The target is an orphan protein from Bacteroidota.

Target sequence: MQHLYICLISWGWLAFTHPFFISLTEIRYNENSQKLEIAQKIFWDDLELSMEEYLGTHVDVLNSSNKDQLDEQFQKYLLDHQNIKVNGKEIELSIIGYEIEEEAFWFYLESAQTPFENSIEVENSILIAEHETQQNIVQIYVDGKSPKSLLLRKGHEKEILQF

Starting binder sequence: MDEDRLEKLERLLKRYDEARARGEDYFEDNEDEIDELFGQLGDEVLYQIYKELKSLYKAFRRYRRR

Backbone model:
Amino acid sequence: MQHLYICLISWGWLAFTHPFFISLTEIRYNENSQKLEIAQKIFWDDLELSMEEYLGTHVDVLNSSNKDQLDEQFQKYLLDHQNIKVNGKEIELSIIGYEIEEEAFWFYLESAQTPFENSIEVENSILIAEHETQQNIVQIYVDGKSPKSLLLRKGHEKEILQF
Amino acid sequence: MDEDRLEKLERLLKRYDEARARGEDYFEDNEDEIDELFGQLGDEVLYQIYKELKSLYKAFRRYRRR
């Protein structure tokens, strides 16, 4: 009856693994480089769905036959769905690289050089159009200041922080 | 996410921020507090969120060490 036991474990796993809709973003201001350093974790299946809906075309994030096109699609989606202002001024973001680990994409971004004075505003609408319960958790670290966490979601996609 | 779970998530993030402000290794220095929070709440979604935060922190440390 090992067959039945294995089947019951599989059913139990499926029955209790609801899709939870989160993404995670860590932002650190590096005073030496004067740049924001960003890491984002986004589940690959959620990302694929949202990219297909946004771009209006088929997207295969795991097995793309055209990696340059996929990289452009990542760039368009991610940069169109988030914005950061430092000291009230919009700052340009660049994707440095990405990797796949634990069923998620890990994107690494950095900003253009900017002095930091007292405020960071974060706008993040990643995955929100496709999942009304999406929670985009953003953790922000500035050297010598208390870290802060934001919970960005439908109806509250933007928040400004004073340090 | 319902209102009760959202409030619990905000409490988790606040504790995470407070530990990081003290310069602590969030996961090793606060293990008992985290276990108490999730053990008493019994919320599987919040437990999975905790695991993802732990994963992000470890990945970010590896990225920085390069």

Every structure and binding outcome described here is a computational prediction, not a measurement.

## Step 1: I49S

The predicted effect of I49S, in the binder's helix 3, is negative. Isoleucine packs against the target's I22, whereas the serine variant cannot be placed reliably. A small polar side chain probably covers this hydrophobic spot poorly.

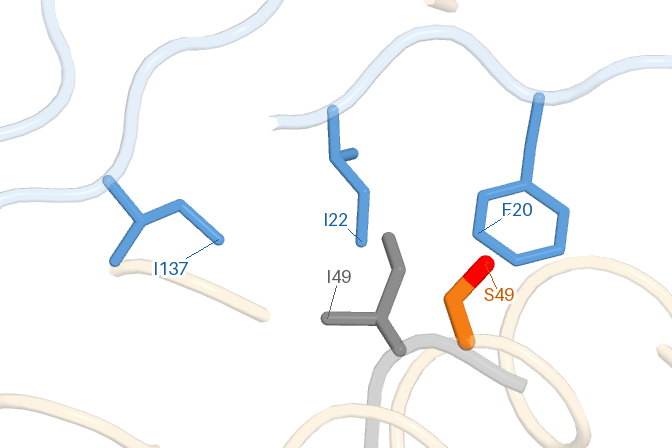
I49S laid onto the earlier pose near F20, I22 and I137, with the old side chain gray, the new one orange and target residues blue. These views use one predicted model apiece and draw its polar contacts as dashes; only those that persist from model to model count as bonds in the text.

## Step 2: L56V

L56V, also in helix 3, scores far above the starting binder and becomes the working design. Valine keeps leucine's contacts with the target's L24 and W106 and adds K41. Binder residues E52, L53 and F60 also gain packing on target L24, Q139 and I38, respectively, suggesting that the shorter side chain lets the helix settle closer.

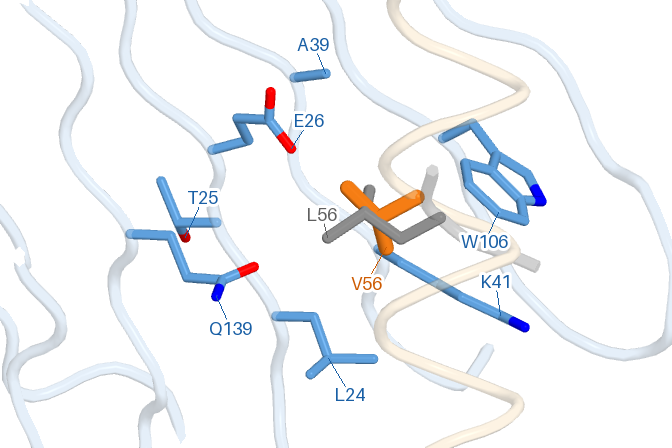
L56V with the target's L24, K41 and W106.

## Step 3: Y63R

Late in helix 3, Y63R has a strongly negative predicted effect. Arginine retains tyrosine's packing on the target's Y108 and adds a hydrogen bond to it, contact with W106 and salt bridges to E99 and E101. However, binder L53 loses target Q139, and F60 loses E37 and I38. That lost packing may outweigh the exposed charge pairs.

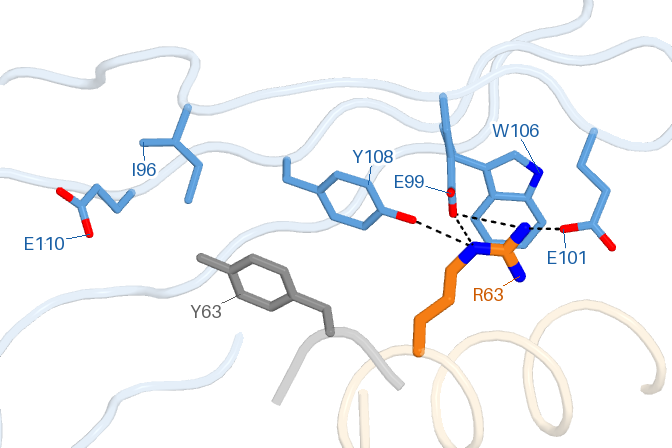
Y63R with the target's E99, E101, W106 and Y108.

## Step 4: D17S/R64Q

D17S in helix 1 and R64Q at the end of helix 3 together score below the working design. Serine trades aspartate's hydrogen bonds to the target's S149 for packing on P147. Glutamine removes a like-charge clash with target R28 but only grazes R28 and E37. Either loss of contact could be responsible.

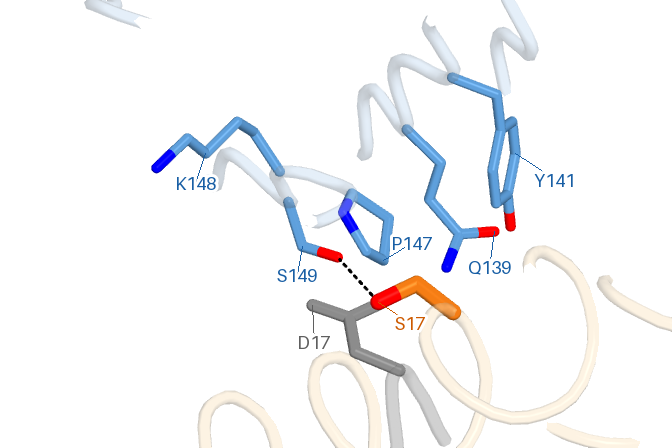
D17S with the target's P147, K148 and S149.

## Step 5: Y57N

Y57N, in helix 3, scores far below the working design. Tyrosine only brushes the target's E26, while asparagine hydrogen-bonds to R28. Binder L53 loses target L24, though, and R64 stops packing on R28. A shifted helix, or asparagine's weak helix preference, might explain the drop.

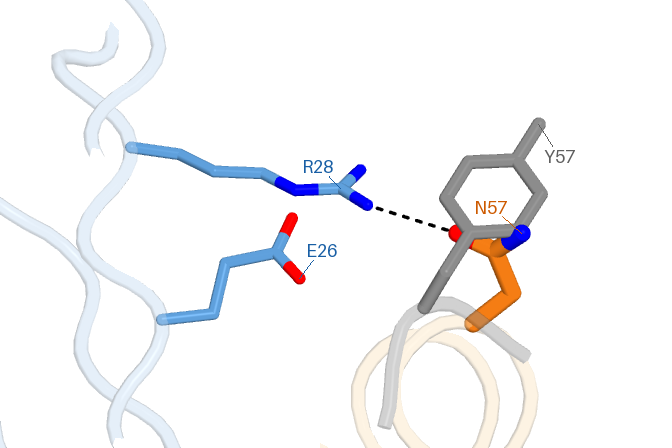
Y57N with the target's E26 and R28.

## Step 6: I49W

For I49W the predicted effect is strongly negative. Tryptophan keeps isoleucine's contacts with the target's F20 and I22 and reaches Q135. Elsewhere, contacts rearrange: the binder gains some with target Y141 and I137, but A21 leaves P147 and F60 leaves R28. The bulky ring may disturb how both helices sit.

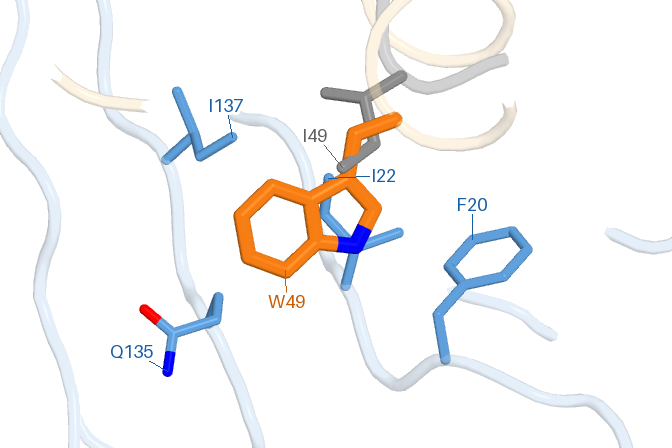
I49W with the target's F20, I22 and Q135.

## Step 7: I49V/L53S

The helix 3 pair I49V/L53S falls far below the working design. The original side chains cover the target's F20, I22, L24 and Q139, and the variant has no dependable binding mode. Shrinking both probably strips too much nonpolar surface, though their separate costs are unknown.

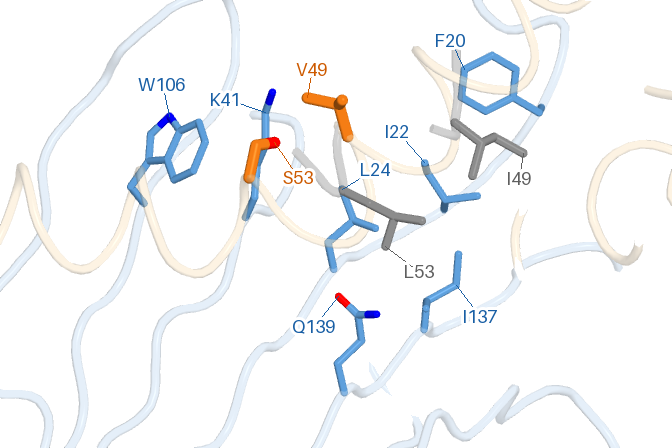
I49V/L53S laid onto the earlier pose near the target's F20, I22, L24 and Q139.

## Step 8: I49Y

I49Y scores far below the working design. Where isoleucine rests on the target's F20 and I22, tyrosine leaves the placement uncertain. With serine and tryptophan also unfavorable, this site seems to want a medium-sized aliphatic side chain.

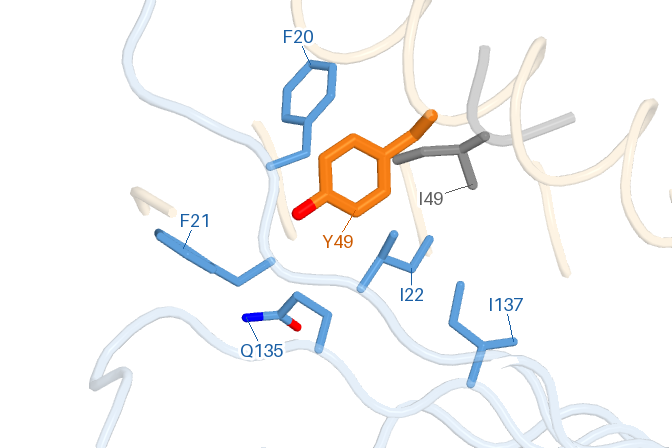
I49Y with the target's F20, I22 and I137.

## Step 9: L6I/D17Y

Combining L6I and D17Y in helix 1 has a large negative predicted effect. Residue 6 goes from packing on the target's L151 to skimming it, and tyrosine meets P147 instead of hydrogen-bonding to S149. Binder L13 also loses S149, and L53 loses Q139. Together, the swaps appear to loosen the hold on this strand.

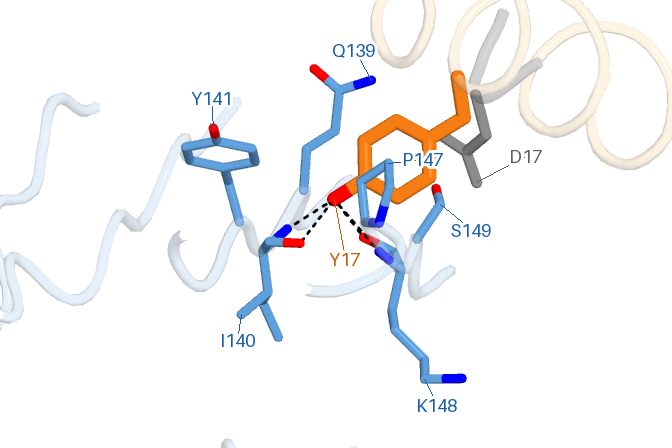
D17Y with the target's P147, K148 and S149.

## Step 10: R64F/R65G

At the end of helix 3 and the start of the tail, R64F/R65G has a strongly positive predicted effect, and both swaps join the working design. Phenylalanine replaces an arginine pressed against the target's positive R28 and packs on E37, I38, I96 and Y108. Residue 65 makes no lasting contact in either form, but binder R66 gains a salt bridge to E37, while R20 moves near the like charge of R28. The ring's burial is a plausible cause, although glycine may help by freeing the tail.

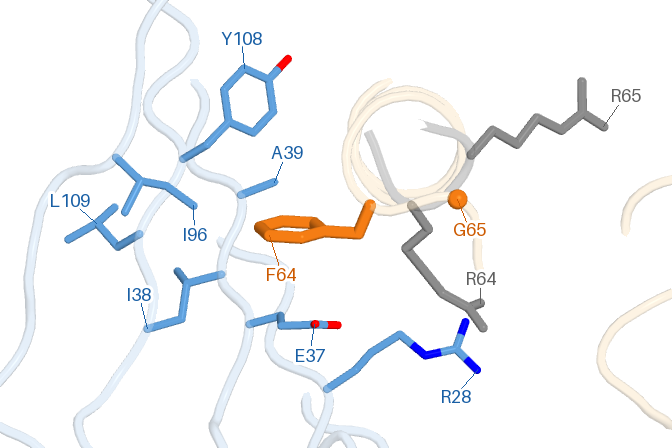
R64F/R65G with the target's R28, E37, I38, I96 and Y108.

## Step 11: D17H/E52Q

D17H/E52Q, spanning helices 1 and 3, scores below the working design. Histidine bonds to the backbone of the target's P147, giving up S149 and K148. Glutamine still packs on I22 and L24 but reduces the K41 salt bridge to a hydrogen bond. Both swaps remove an acid beside a target lysine, and either may matter.

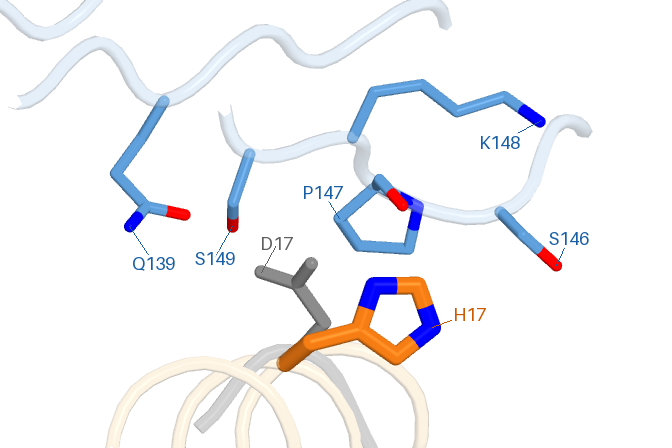
D17H with the target's P147, K148 and S149.

## Step 12: L6T/Y57F

The predicted effect of L6T/Y57F is neutral, and neither is kept. Threonine loosens helix 1's packing on the target's L151 and R153, while binder L9 picks up I137. Phenylalanine, like tyrosine, lies at the fringe of E26 and R28, so the hydroxyl at 57 appears dispensable.

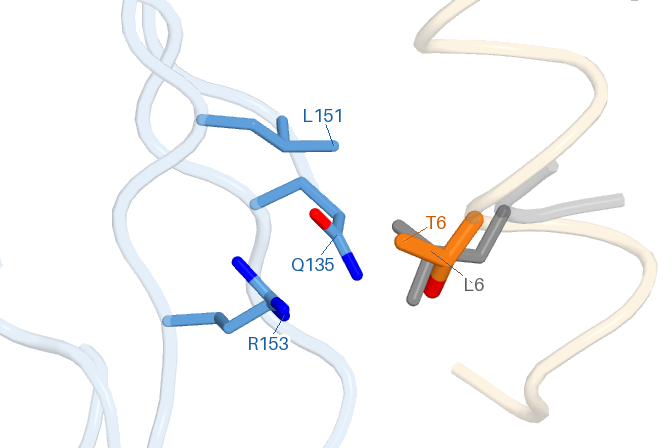
L6T with the target's Q135, L151 and R153.

## Step 13: L6K/A59F

With L6K in helix 1 and A59F in helix 3, the predicted effect is negative. Lysine gives up leucine's packing and brings a positive charge near the target's R153. Phenylalanine keeps alanine's contact with W106 and extends to E101. Repulsion is a reasonable suspect, but crowding by the ring cannot be excluded.

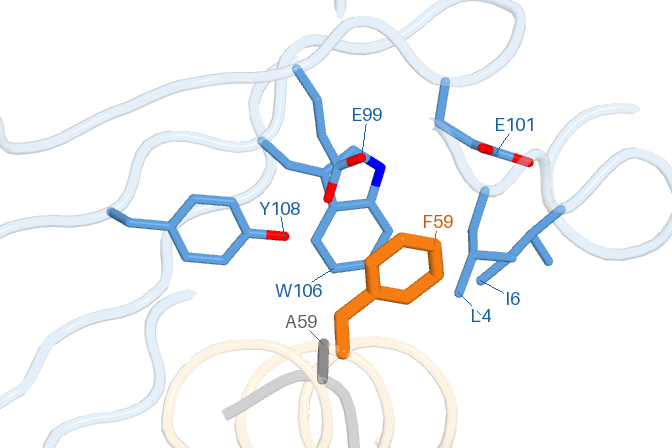
A59F with the target's E101, W106 and Y108.

## Step 14: Y63R

Y63R, now beside F64, scores about level with the working design and is not adopted. Arginine keeps tyrosine's packing on the target's Y108 and exchanges packing on I96 for a hydrogen bond to its backbone. Unlike in step 3, binder L53 and F60 hold their contacts, perhaps because F64 steadies the helix.

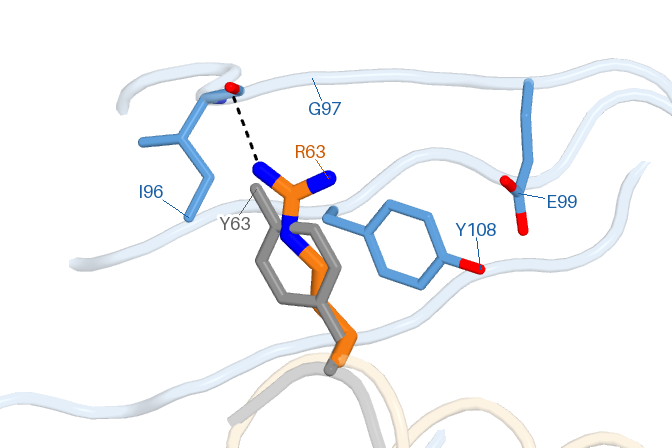
Y63R with the target's I96, E99 and Y108.

## Step 15: R20M

R20M, in helix 1, scores below the working design. Methionine packs on the target's Y141 but forfeits arginine's salt bridge to E26 and contact with P147. Those interactions seem worth more than relief from the nearby charge of R28.

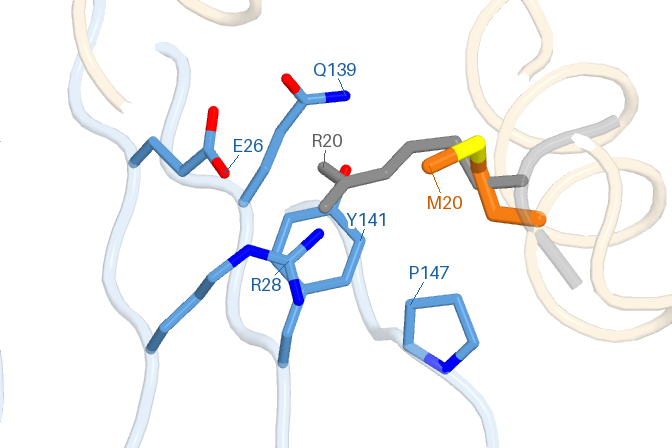
R20M with the target's E26, R28, Y141 and P147.

## Step 16: L53F/R66H

Pairing L53F in helix 3 with R66H in the tail has a negative predicted effect. Phenylalanine retains the target's L24 and Q139 and adds I137. Histidine keeps only a hydrogen bond to E37, where arginine had a salt bridge and also engaged N30 and the Y29 backbone. A weaker tail anchor or a crowded position 53 could account for this.

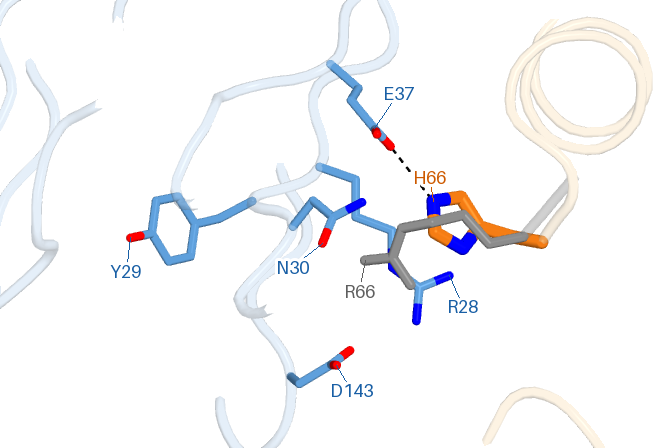
R66H with the target's Y29, N30 and E37.

## Step 17: E10Y/I49F

E10Y in helix 1 with I49F in helix 3 scores far below the working design. Tyrosine packs on the target's L151, which glutamate hardly reaches, and phenylalanine extends from F20 to I22 and I137. Binder A21 loses P147, but the contacts do little to explain the drop. It fits the other aromatic swaps at 49, though E10Y may contribute.

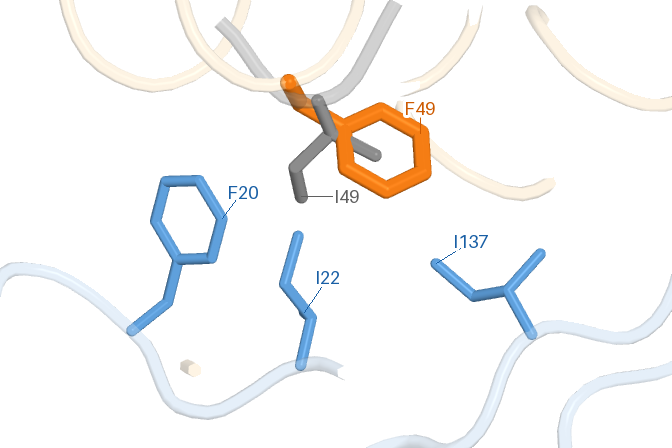
I49F with the target's F20, I22 and I137.

## Step 18: E52A/L53N

The predicted effect of E52A/L53N, in mid-helix 3, is sharply negative. The original residues supply a salt bridge to the target's K41 and packing on I22, L24 and Q139. Without them no convincing pose emerges, suggesting that this stretch is central to recognition.

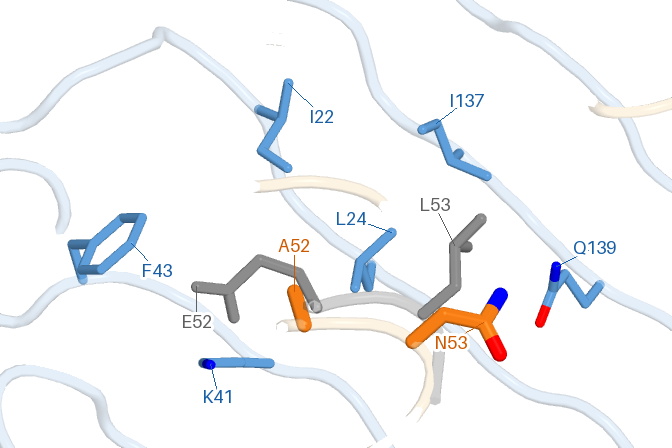
E52A/L53N with the target's I22, L24, K41 and Q139.

## Step 19: L53I

L53I scores on a par with the working design, which stays unchanged. Isoleucine keeps leucine's contact with the target's L24 and trades Q139 for I137. Similar size and hydrophobicity probably make the two interchangeable here.

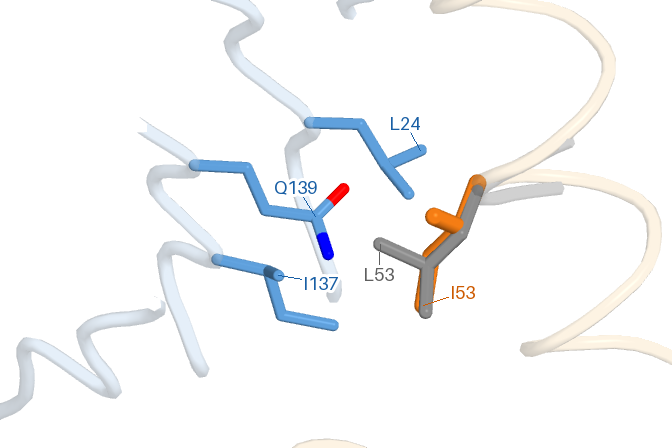
L53I with the target's L24, I137 and Q139.

## The final design

The best design carries L56V/R64F/R65G. It scores far above the starting binder, and its interface is predicted with confidence.

Final binder sequence: MDEDRLEKLERLLKRYDEARARGEDYFEDNEDEIDELFGQLGDEVLYQIYKELKSVYKAFRRYFGR

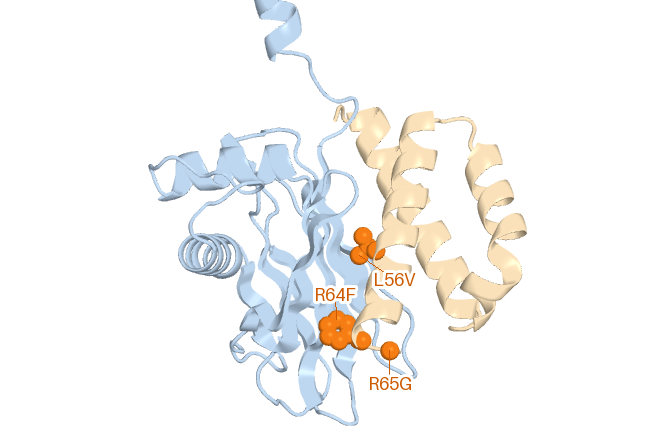
The final complex, with the target pale blue, the binder pale orange and side chains that differ from the start as orange spheres.

## What this target wants

The predictions favor a binder whose helix 3 lays compact aliphatic side chains across the target's sheet: isoleucine at 49 by F20, leucine or isoleucine at 53 on L24, and valine at 56 among L24, A39, K41 and W106. Aromatics suit the far end, where binder F60, Y63 and F64 cover the patch around target E37, I38, I96 and Y108, although F64 is tested only with G65. Along helix 1, binder L9 and L13 pack on target L151, while L6 appears more replaceable.

Among polar contacts, the models favor binder R20 against target E26. They also support keeping D17 on S149, E52 on K41 and R66 on E37, though these are changed only in paired swaps.

The predictions argue against serine or aromatics at 49 and asparagine at 57, and less directly against small polar residues at 53 or a positive charge at 6 or 64. New salt bridges and hydrogen bonds are not expected to help when they come at the cost of helix 3's packing.